Designing an antibody Fv against the OCT domain of Obg

The target is the OCT domain of the GTPase Obg from Clostridium kluyveri. The site spans a largely hydrophobic helical patch, strands rich in acidic residues, and neighboring loops.

Target sequence: KFIPEEKRFTYEIEKQGNVYVVKGSFVDRLLASINVNDANELRYFHKVLQNKGVMKQLIDMGIKDGDVVRLNDFEFDYIL

Starting antibody: VH: EVTLKESGPALVKPTQTLTLTCTFSGFILLYPESGVGWIRQPPGKALEWLANINILDEKTYNPSLKNRLTISKDTSKNQVVLTMTNMDPVDTATYYCARVARHFIAVWGQGTMVTVSS VL: DIQMTQSPSSLSASVGDRVTITCLASEDISKYLAWYQQKPGKAPKLLIYAADRLESGVPSRFSGSGSGTDYTLTISSLQPEDFATYYCQQKYGGTITFGGGTKVEIK

Structure prediction before any mutation:
């Protein structure tokens, strides 16, 4: 299915207590494209999240060190 | 969603080496400051941390036990393995695998009881 | 190595009572302290991290406070399901240490 370029990198973040749920087709596609057990691919994954503004939006929403970020079927601990 | 499951022998004889495997899912080890670790608890006693390992294969051990412990991971199987040498009856405990965040233990496995006896 | 001294080792209280448990660190741990609840036969469960931040799903009657070396867990109105053993834990540096535990019994 074709997705216009301006919508390929959209996402929404919902705060549920100390858990921040990130939803969006680009996040799903990115996770599906990497080996989540490979440190270099995870570093790339993290860099993409930073470049697309996910980390900035989490900060703007009040995320603190130790809160949880959930993406699809995976989660990770937020670290400053 | 996050799961950690310990597996290994329920009974070990004194002097033998204990090998425990933790199989986990539902989380990614995005940062080196977090990892997978092991904690034990003798019956009726306090919790005692044993070891952690992170995505970069960096390892941290309880200093009082470090000469008996080895932690490793098999990233292809989502597994972390702990070995503890020269087991003694005082090592009888429930052993927990856990997701370790930067400053706390976020999620615990259900634990596996290991008895060290002749 | 950072030592954690937890007190009391046990206590009994009535439903509705305010309960406090203290944890003293042998050196400043900068609020890198967590509290766990453990019921008999079960794994510990995280209640509070970063000294005062409540984990999702934990009832609001639980709260944490403190800084430096002195930390407190408070249960504002004790409920029957709060019968458990509670542990504090520090991870300021690369190692982890736990307090000795506090067994809370409901009268």
């Amino acid at each position: 299915k074709f997705i216009p370029e301006e919508k390929r990198f959209t996402y929404e973040i919902e705060k549920q207590g100390n858990v921040y749920v990130v939803k969006g087709s680009f996040v799903d596609r990115l996770l599906a494209s990497i080996n989540v057990n490979d440190a270099n691919e995870l570093r790339y994954f993290h860099k993409v999240l930073q470049n697309k503004g996910v980390m900035k939006q989490l900060i703007d929403m009040g995320i603190k060190d130790g809160d949880v970020v959930r993406l699809n079927d995976f989660e990770f601990d937020y670290i400053l | 969603e996050v799961t950690l499951k310990e597996s290994g022998p329920a009974l070990v004889k004194p002097t033998q080496t204990l090998t425990l495997t933790c199989t986990f899912s539902g989380f990614i080890l995005l940062y080196p400051e977090s990892g997978v670790g092991w904690i034990r608890q003798p019956p009726g006693k306090a919790l005692e941390w044993l070891a952690n390992i992170n995505i970069l294969d960096e390892k941290t051990y309880n200093p009082s036990l470090k000469n008996r412990l080895t932690i490793s991971k098999d990233t292809s199987k989502n597994q972390v393995v702990l070995t503890m040498t020269n087991m003694d009856p005082v090592d009888t405990a429930t052993y927990y695998c856990a997701r370790v965040a930067r400053h706390f233990i976020a999620v615990w496995g259900q634990g596996t009881m290991v008895t060290v006896s002749s | 190595d950072i030592q954690m001294t937890q007190s009391p080792s046990s206590l009994s209280a009535s439903v509705g009572d305010r309960v406090t448990i203290t944890c003293l660190a042998s050196e400043d741990i900068s609020k890198y302290l967590a509290w766990y609840q453990q019921k008999p036969g079960k794994a510990p469960k995280l209640l509070i991290y970063a000294a005062d931040r409540l984990e999702s799903g934990v009832p609001s009657r639980f709260s944490g406070s403190g800084s430096g070396t002195d930390y407190t867990l408070t249960i504002s109105s004790l409920q029957p399901e709060d019968f458990a053993t509670y542990y504090c834990q520090q991870k300021y540096g690369g190692t982890i240490t736990f307090g000795g535990g506090t067994k809370v019994e409901i009268k």

Every structure and outcome here is a computed prediction, with no affinity measurement behind it. Numbering is sequential along each chain, without an antibody numbering scheme.

Initially, heavy-chain CDR-H1 pairs with the backbone of target E75, CDR-H3 arginines meet target D65, E75 and D77, and the light chain reaches target N18 and D67. Each trial modifies the reference, meaning the best design so far, and is compared with it.

1. What happens with heavy-chain L56->E and light-chain K31->G? L56 grazes target A39 and R43, while K31 has no lasting contact. Predicted binding is about the same, and the reference stays. E56 forms a salt bridge with target R43, perhaps too exposed to water to add much, and G31 makes no stable contact.

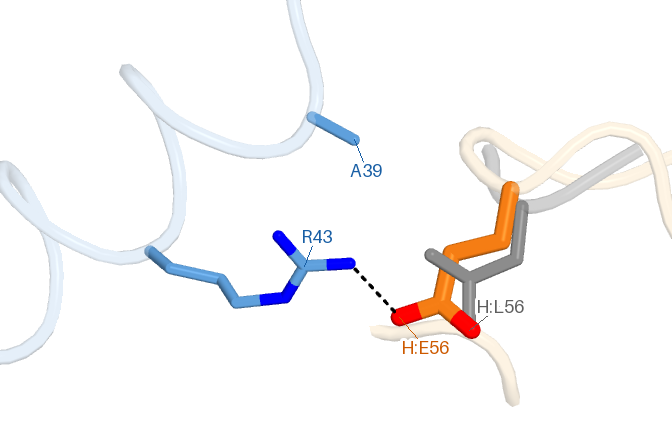
Heavy-chain L56->E near target A39 and R43, with the old side chain gray, the new one orange and target residues blue. Only one of the repeated predictions is pictured each time, with dashes for its possible hydrogen bonds; a bond that most other predictions lack is treated as absent in the text.

2. How do heavy-chain Y31->N and R99->H fare? Y31 hydrogen-bonds to target H46 and lies against F76, Y78 and I79; R99 forms salt bridges with target E75 and D77. The variant underperforms by far in silico and is dropped. It has no reliably modelled position on the target. Losing the aromatic ring, the positive charge or both could be responsible.

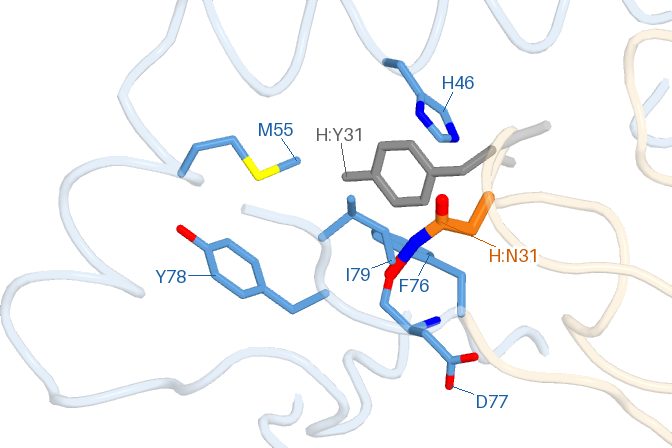
Heavy-chain Y31->N with target H46, F76, Y78 and I79.

3. What follows from heavy-chain L30->M and light-chain S56->L? L30 rests against target L42, H46 and F76, while S56 skims target Q16, G17 and N18. The modelled interface improves, making this the reference. M30 adds target F45 to its contacts and L56 reaches target V19, although heavy-chain I28 loses target F76. Extra hydrophobic contact at either position may explain the gain.

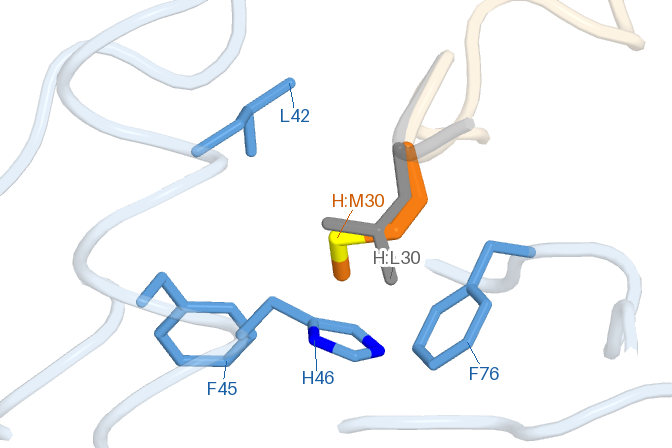
Heavy-chain L30->M among target L42, F45, H46 and F76.

4. What about heavy-chain R102->M and H103->W? R102 pairs with target D65 and touches I79; H103 only brushes D65. Predicted binding is much weaker, so neither is kept. M102 retains I79 without the salt bridge, and W103 meets target D65 and G66. Heavy-chain M30 loses target L42, and light-chain Y49 no longer rests on target N18. The lost charge or the bulky tryptophan may unsettle the fit.

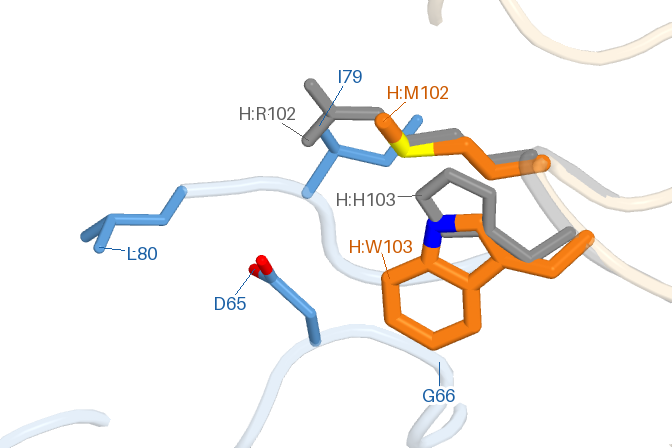
Heavy-chain R102->M and H103->W near target D65, G66, I79 and L80.

5. What do light-chain R53->D and E55->T do? R53 lies against target K64 and hydrogen-bonds to the D65 backbone, while E55 hydrogen-bonds to target N18. The pair is favored by the calculation and enters the reference. D53 forms a salt bridge with K64, whereas T55 scarcely reaches N18. Opposite charges plausibly help, though the substitutions are not tested separately.

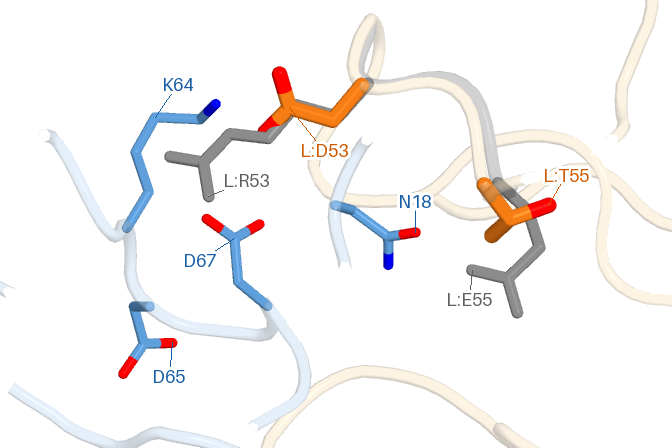
Light-chain R53->D and E55->T with target N18, K64, D65 and D67.

6. How does the design respond to heavy-chain M30->L and A106->R? M30 contacts target L42, F45, H46 and F76, and A106 grazes target D77. The variant performs about equally in silico, leaving the reference in place. R106 forms a salt bridge with D77, touches target V68 and hydrogen-bonds to the G66 backbone. L30 loses F45, and heavy-chain T75 loses target N37, so gains and losses may cancel.

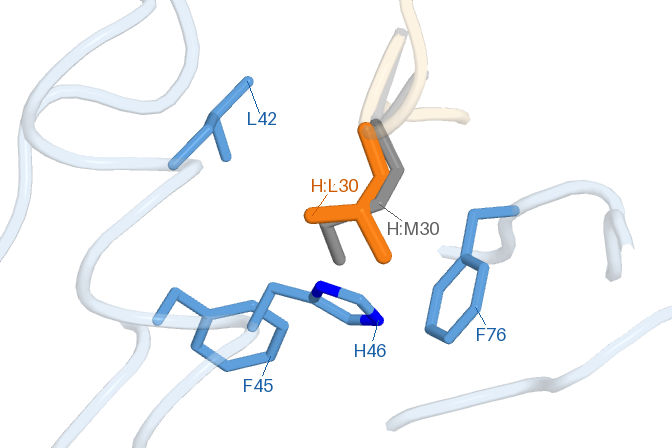
Heavy-chain M30->L beside target L42, F45, H46 and F76.

7. What comes of light-chain L56->S and G94->N? L56 touches target Q16 and V19, and its backbone hydrogen-bonds to N18; G94 has no stable contact. The modelled interface deteriorates, and both are discarded. S56 adds hydrogen bonds to N18 but gives up Q16 and V19, while N94 stays unengaged. Lost packing could matter, as could replacing a flexible glycine in CDR-L3.

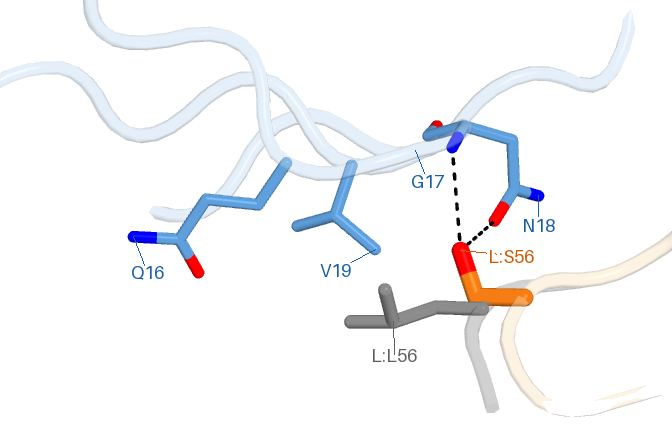
Light-chain L56->S near target Q16, G17, N18 and V19.

8. Where do heavy-chain I28->L and light-chain D53->R lead? I28 contacts target V36, L42 and F74 and pairs with the E75 backbone; D53 has its salt bridge with target K64. Predicted binding is slightly stronger, and this becomes the reference. L28 keeps those contacts and adds target F76, while R53 trades the salt bridge for its earlier contacts. Leucine's shape may suit the hydrophobic patch, but its contribution is not isolated.

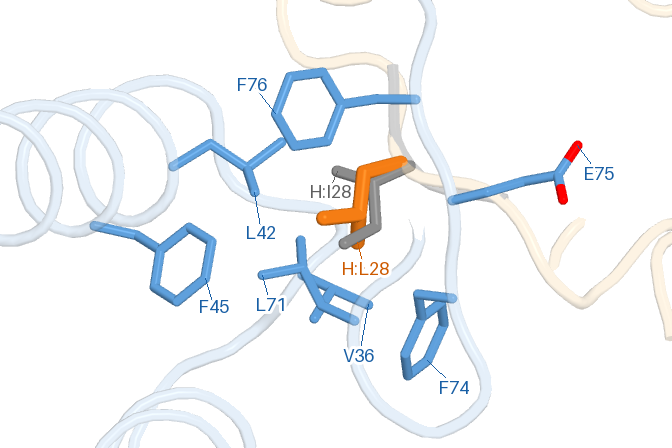
Heavy-chain I28->L among target V36, L42, F74, E75 and F76.

9. What is the effect of heavy-chain A106->R with light-chain T55->E? A106 and T55 only brush target D77 and N18, respectively. The variant outperforms the reference in silico and replaces it. R106 again engages target G66, V68 and D77, and E55 recovers its hydrogen bond to N18. Both longer side chains reach polar partners, with arginine complementing the acidic strand, so either or both may contribute.

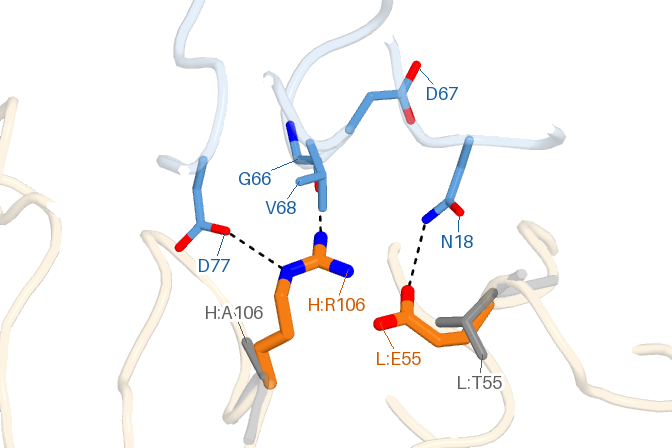
Heavy-chain A106->R and light-chain T55->E with target N18, G66, V68 and D77.

10. How do heavy-chain G26->Y and E33->I turn out? G26 makes a backbone-to-backbone hydrogen bond with target E75, and E33 rests on target I79. The calculation strongly disfavors the pair, and the reference stands. Y26 touches target D73 but loses the backbone bond, while I33 hardly reaches I79. Heavy-chain F27, L28 and R99 also lose packing, suggesting that glycine permits a loop shape that tyrosine disturbs, although I33 may share responsibility.

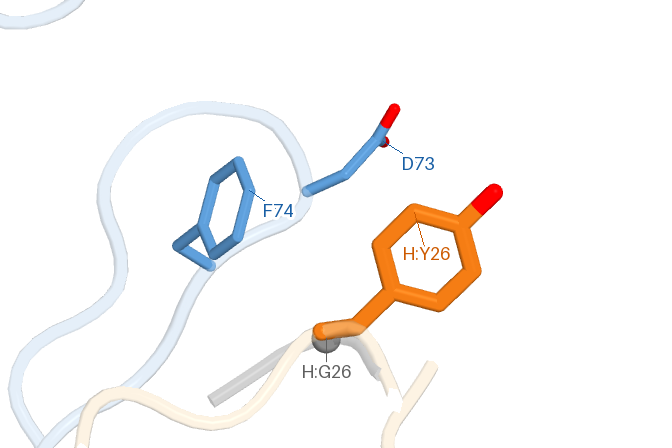
Heavy-chain G26->Y beside target D73 and F74.

11. What if heavy-chain M30->L accompanies heavy-chain R102->K? M30 sits against target L42, F45, H46 and F76, while R102 engages target D65 and I79. Predicted binding hardly changes, and neither is adopted. K102 keeps I79 without the D65 salt bridge, which therefore appears dispensable. L30 loses F45, but heavy-chain L28 picks it up, possibly compensating.

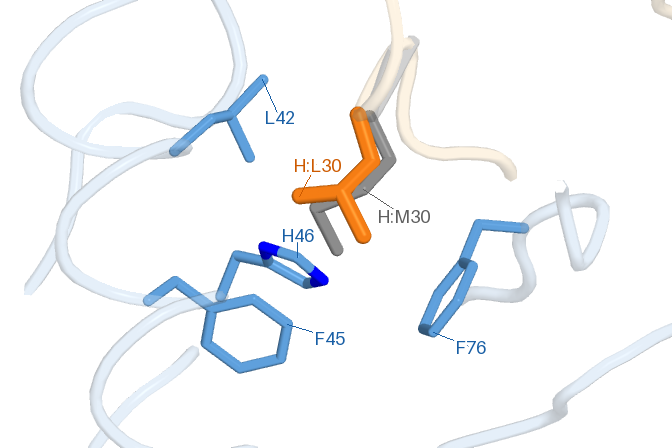
Heavy-chain M30->L with target L42, F45, H46 and F76.

12. What results from heavy-chain L28->I and F104->H? L28 contacts target V36, L42, F74 and F76 and the E75 backbone; F104 covers target G66. The calculation shows no real preference, so the reference remains. I28 loses only F76, and H104 still covers G66. Either aliphatic side chain seems adequate at 28, and either flat ring at 104.

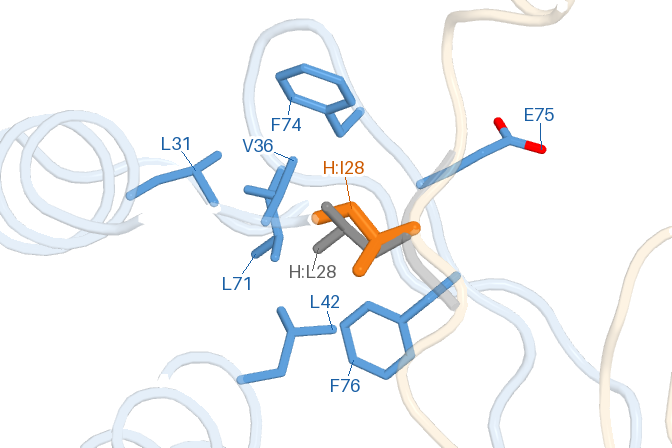
Heavy-chain L28->I among target V36, L42, F74, E75 and F76.

13. How does heavy-chain R102->K combine with light-chain L56->S? R102 contacts target D65 and I79, and L56 contacts target N18 and V19. The variant is about level in silico and is not carried forward. K102 retains only I79, and S56 only the backbone bond to N18. A new salt bridge between heavy-chain K77 and target D38 may offset the losses, or they may simply matter little.

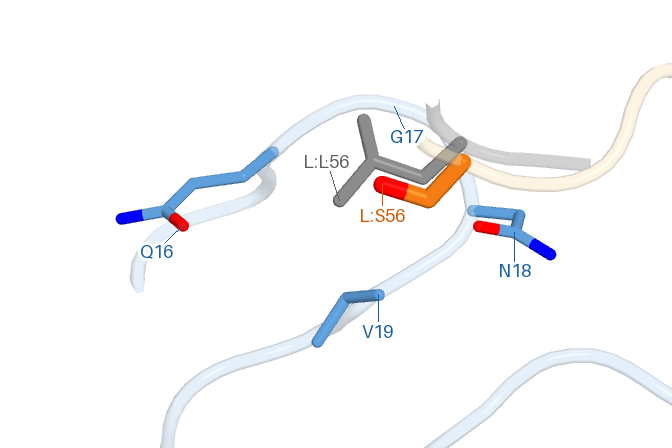
Light-chain L56->S beside target Q16, G17, N18 and V19.

14. What do heavy-chain S34->N and light-chain Y49->S bring? S34 skims target D77 and I79, while framework Y49 hydrogen-bonds to target N18 and D67 and lies against N18 and G66. Predicted binding is slightly weaker, and the reference holds. N34 gains a hydrogen bond to D77, but S49 has no lasting contact and heavy-chain F104 loses G66. Serine is probably too short to stand in for tyrosine.

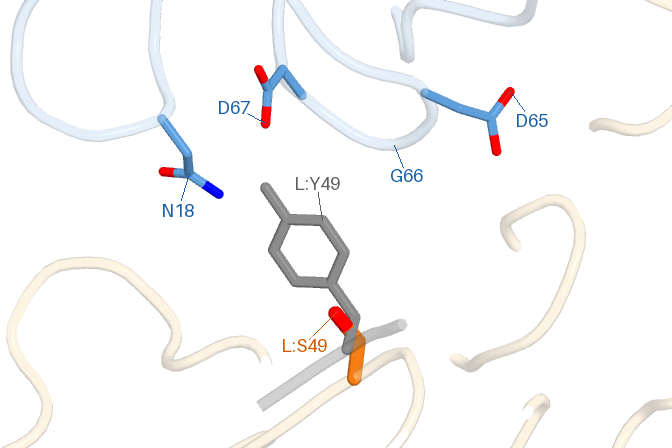
Light-chain Y49->S near target N18, D65, G66 and D67.

15. What happens with heavy-chain L29->F and light-chain E55->T? L29 grazes target L42, and E55 hydrogen-bonds to target N18. The modelled interface deteriorates sharply, so both are dropped. F29 still only grazes L42, and T55 loses N18. Heavy-chain M30 and N78 lose their contacts with target L42 and N37, respectively. Since T55 appears in earlier references, the likelier cause is phenylalanine distorting CDR-H1 from within, which its target contacts cannot establish.

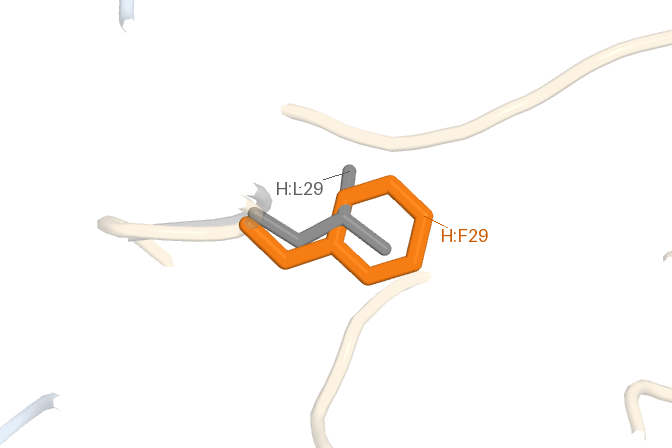
Heavy-chain L29->F, with no target residue close enough to be drawn.

16. How do heavy-chain M30->I and light-chain L56->T compare? M30 touches target L42, F45, H46 and F76, and L56 meets target N18 and V19. The modelled interface is about as good, and the reference is retained. I30 preserves methionine's contacts, suggesting that hydrophobic character matters more than exact shape. T56 exchanges V19 packing for additional hydrogen bonds to target Q16 and N18, apparently an even trade.

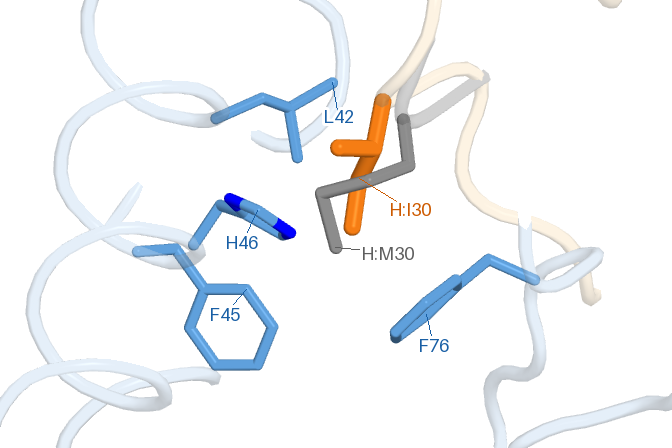
Heavy-chain M30->I among target L42, F45, H46 and F76.

17. What about light-chain E55->Q and L56->S? Both original residues hydrogen-bond to target N18, L56 through its backbone, and L56 also touches target V19. Predicted binding is essentially unchanged, and the reference stays. Q55 and S56 preserve the bonds to N18, though V19 is lost. Because asparagine is neutral, its partner at 55 probably needs no charge.

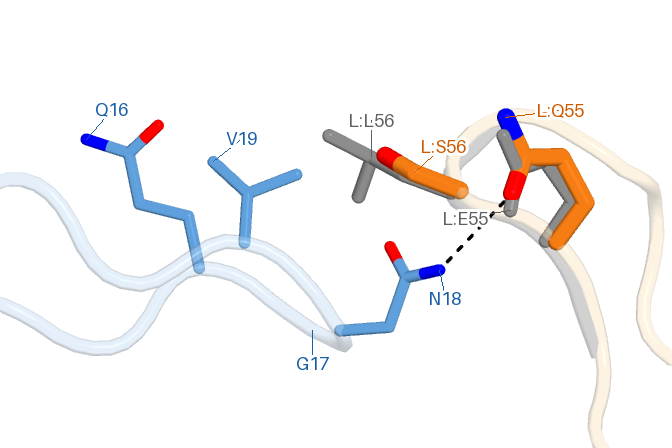
Light-chain E55->Q and L56->S with target Q16, G17, N18 and V19.

The best design is the reference from trial 9, which far outperforms the start in silico and has a confidently predicted interface. It carries heavy-chain I28->L, L30->M and A106->R and light-chain S56->L; light-chain R53 and E55 are back to their starting identities.

Final sequence: VH: EVTLKESGPALVKPTQTLTLTCTFSGFLLMYPESGVGWIRQPPGKALEWLANINILDEKTYNPSLKNRLTISKDTSKNQVVLTMTNMDPVDTATYYCARVARHFIRVWGQGTMVTVSS VL: DIQMTQSPSSLSASVGDRVTITCLASEDISKYLAWYQQKPGKAPKLLIYAADRLELGVPSRFSGSGSGTDYTLTISSLQPEDFATYYCQQKYGGTITFGGGTKVEIK

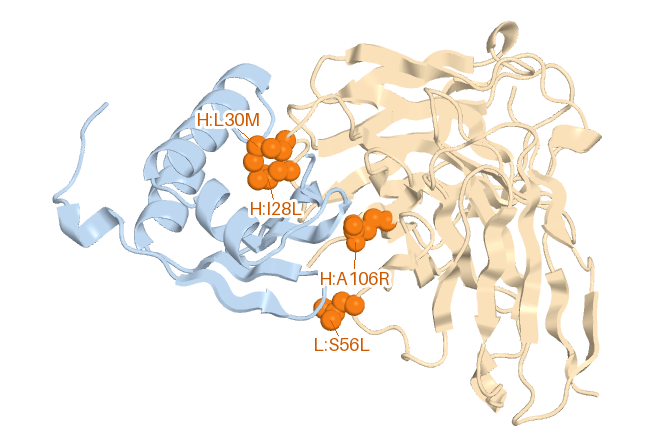
The final complex, with the target pale blue, the binder pale orange and side chains that differ from the start as orange spheres.

What does this target want from a binder? The predictions favor a heavy-chain CDR-H1 that pairs with the target E75 backbone through positions 26 and 28 while covering the patch around target L42, F45 and F76. Leucine or isoleucine suits 28, and methionine, leucine or isoleucine suits 30, with Y31 against target H46. For the acidic strand bearing target E75 and D77, they favor heavy-chain R99 and R106. Heavy-chain 102 accepts arginine or lysine, and 104 accepts phenylalanine or histidine.

Around target N18, the predictions favor light-chain Y49, with glutamate or glutamine at 55 as a hydrogen-bond partner. Light-chain L56 reaches target V19, though serine and threonine are tolerated in the final background.

The changes to avoid, each inferred from paired substitutions, are chiefly in the heavy chain: bulky aromatics at 26, 29 or 103, loss of the ring at 31, and loss of positive charge at 99 or 102.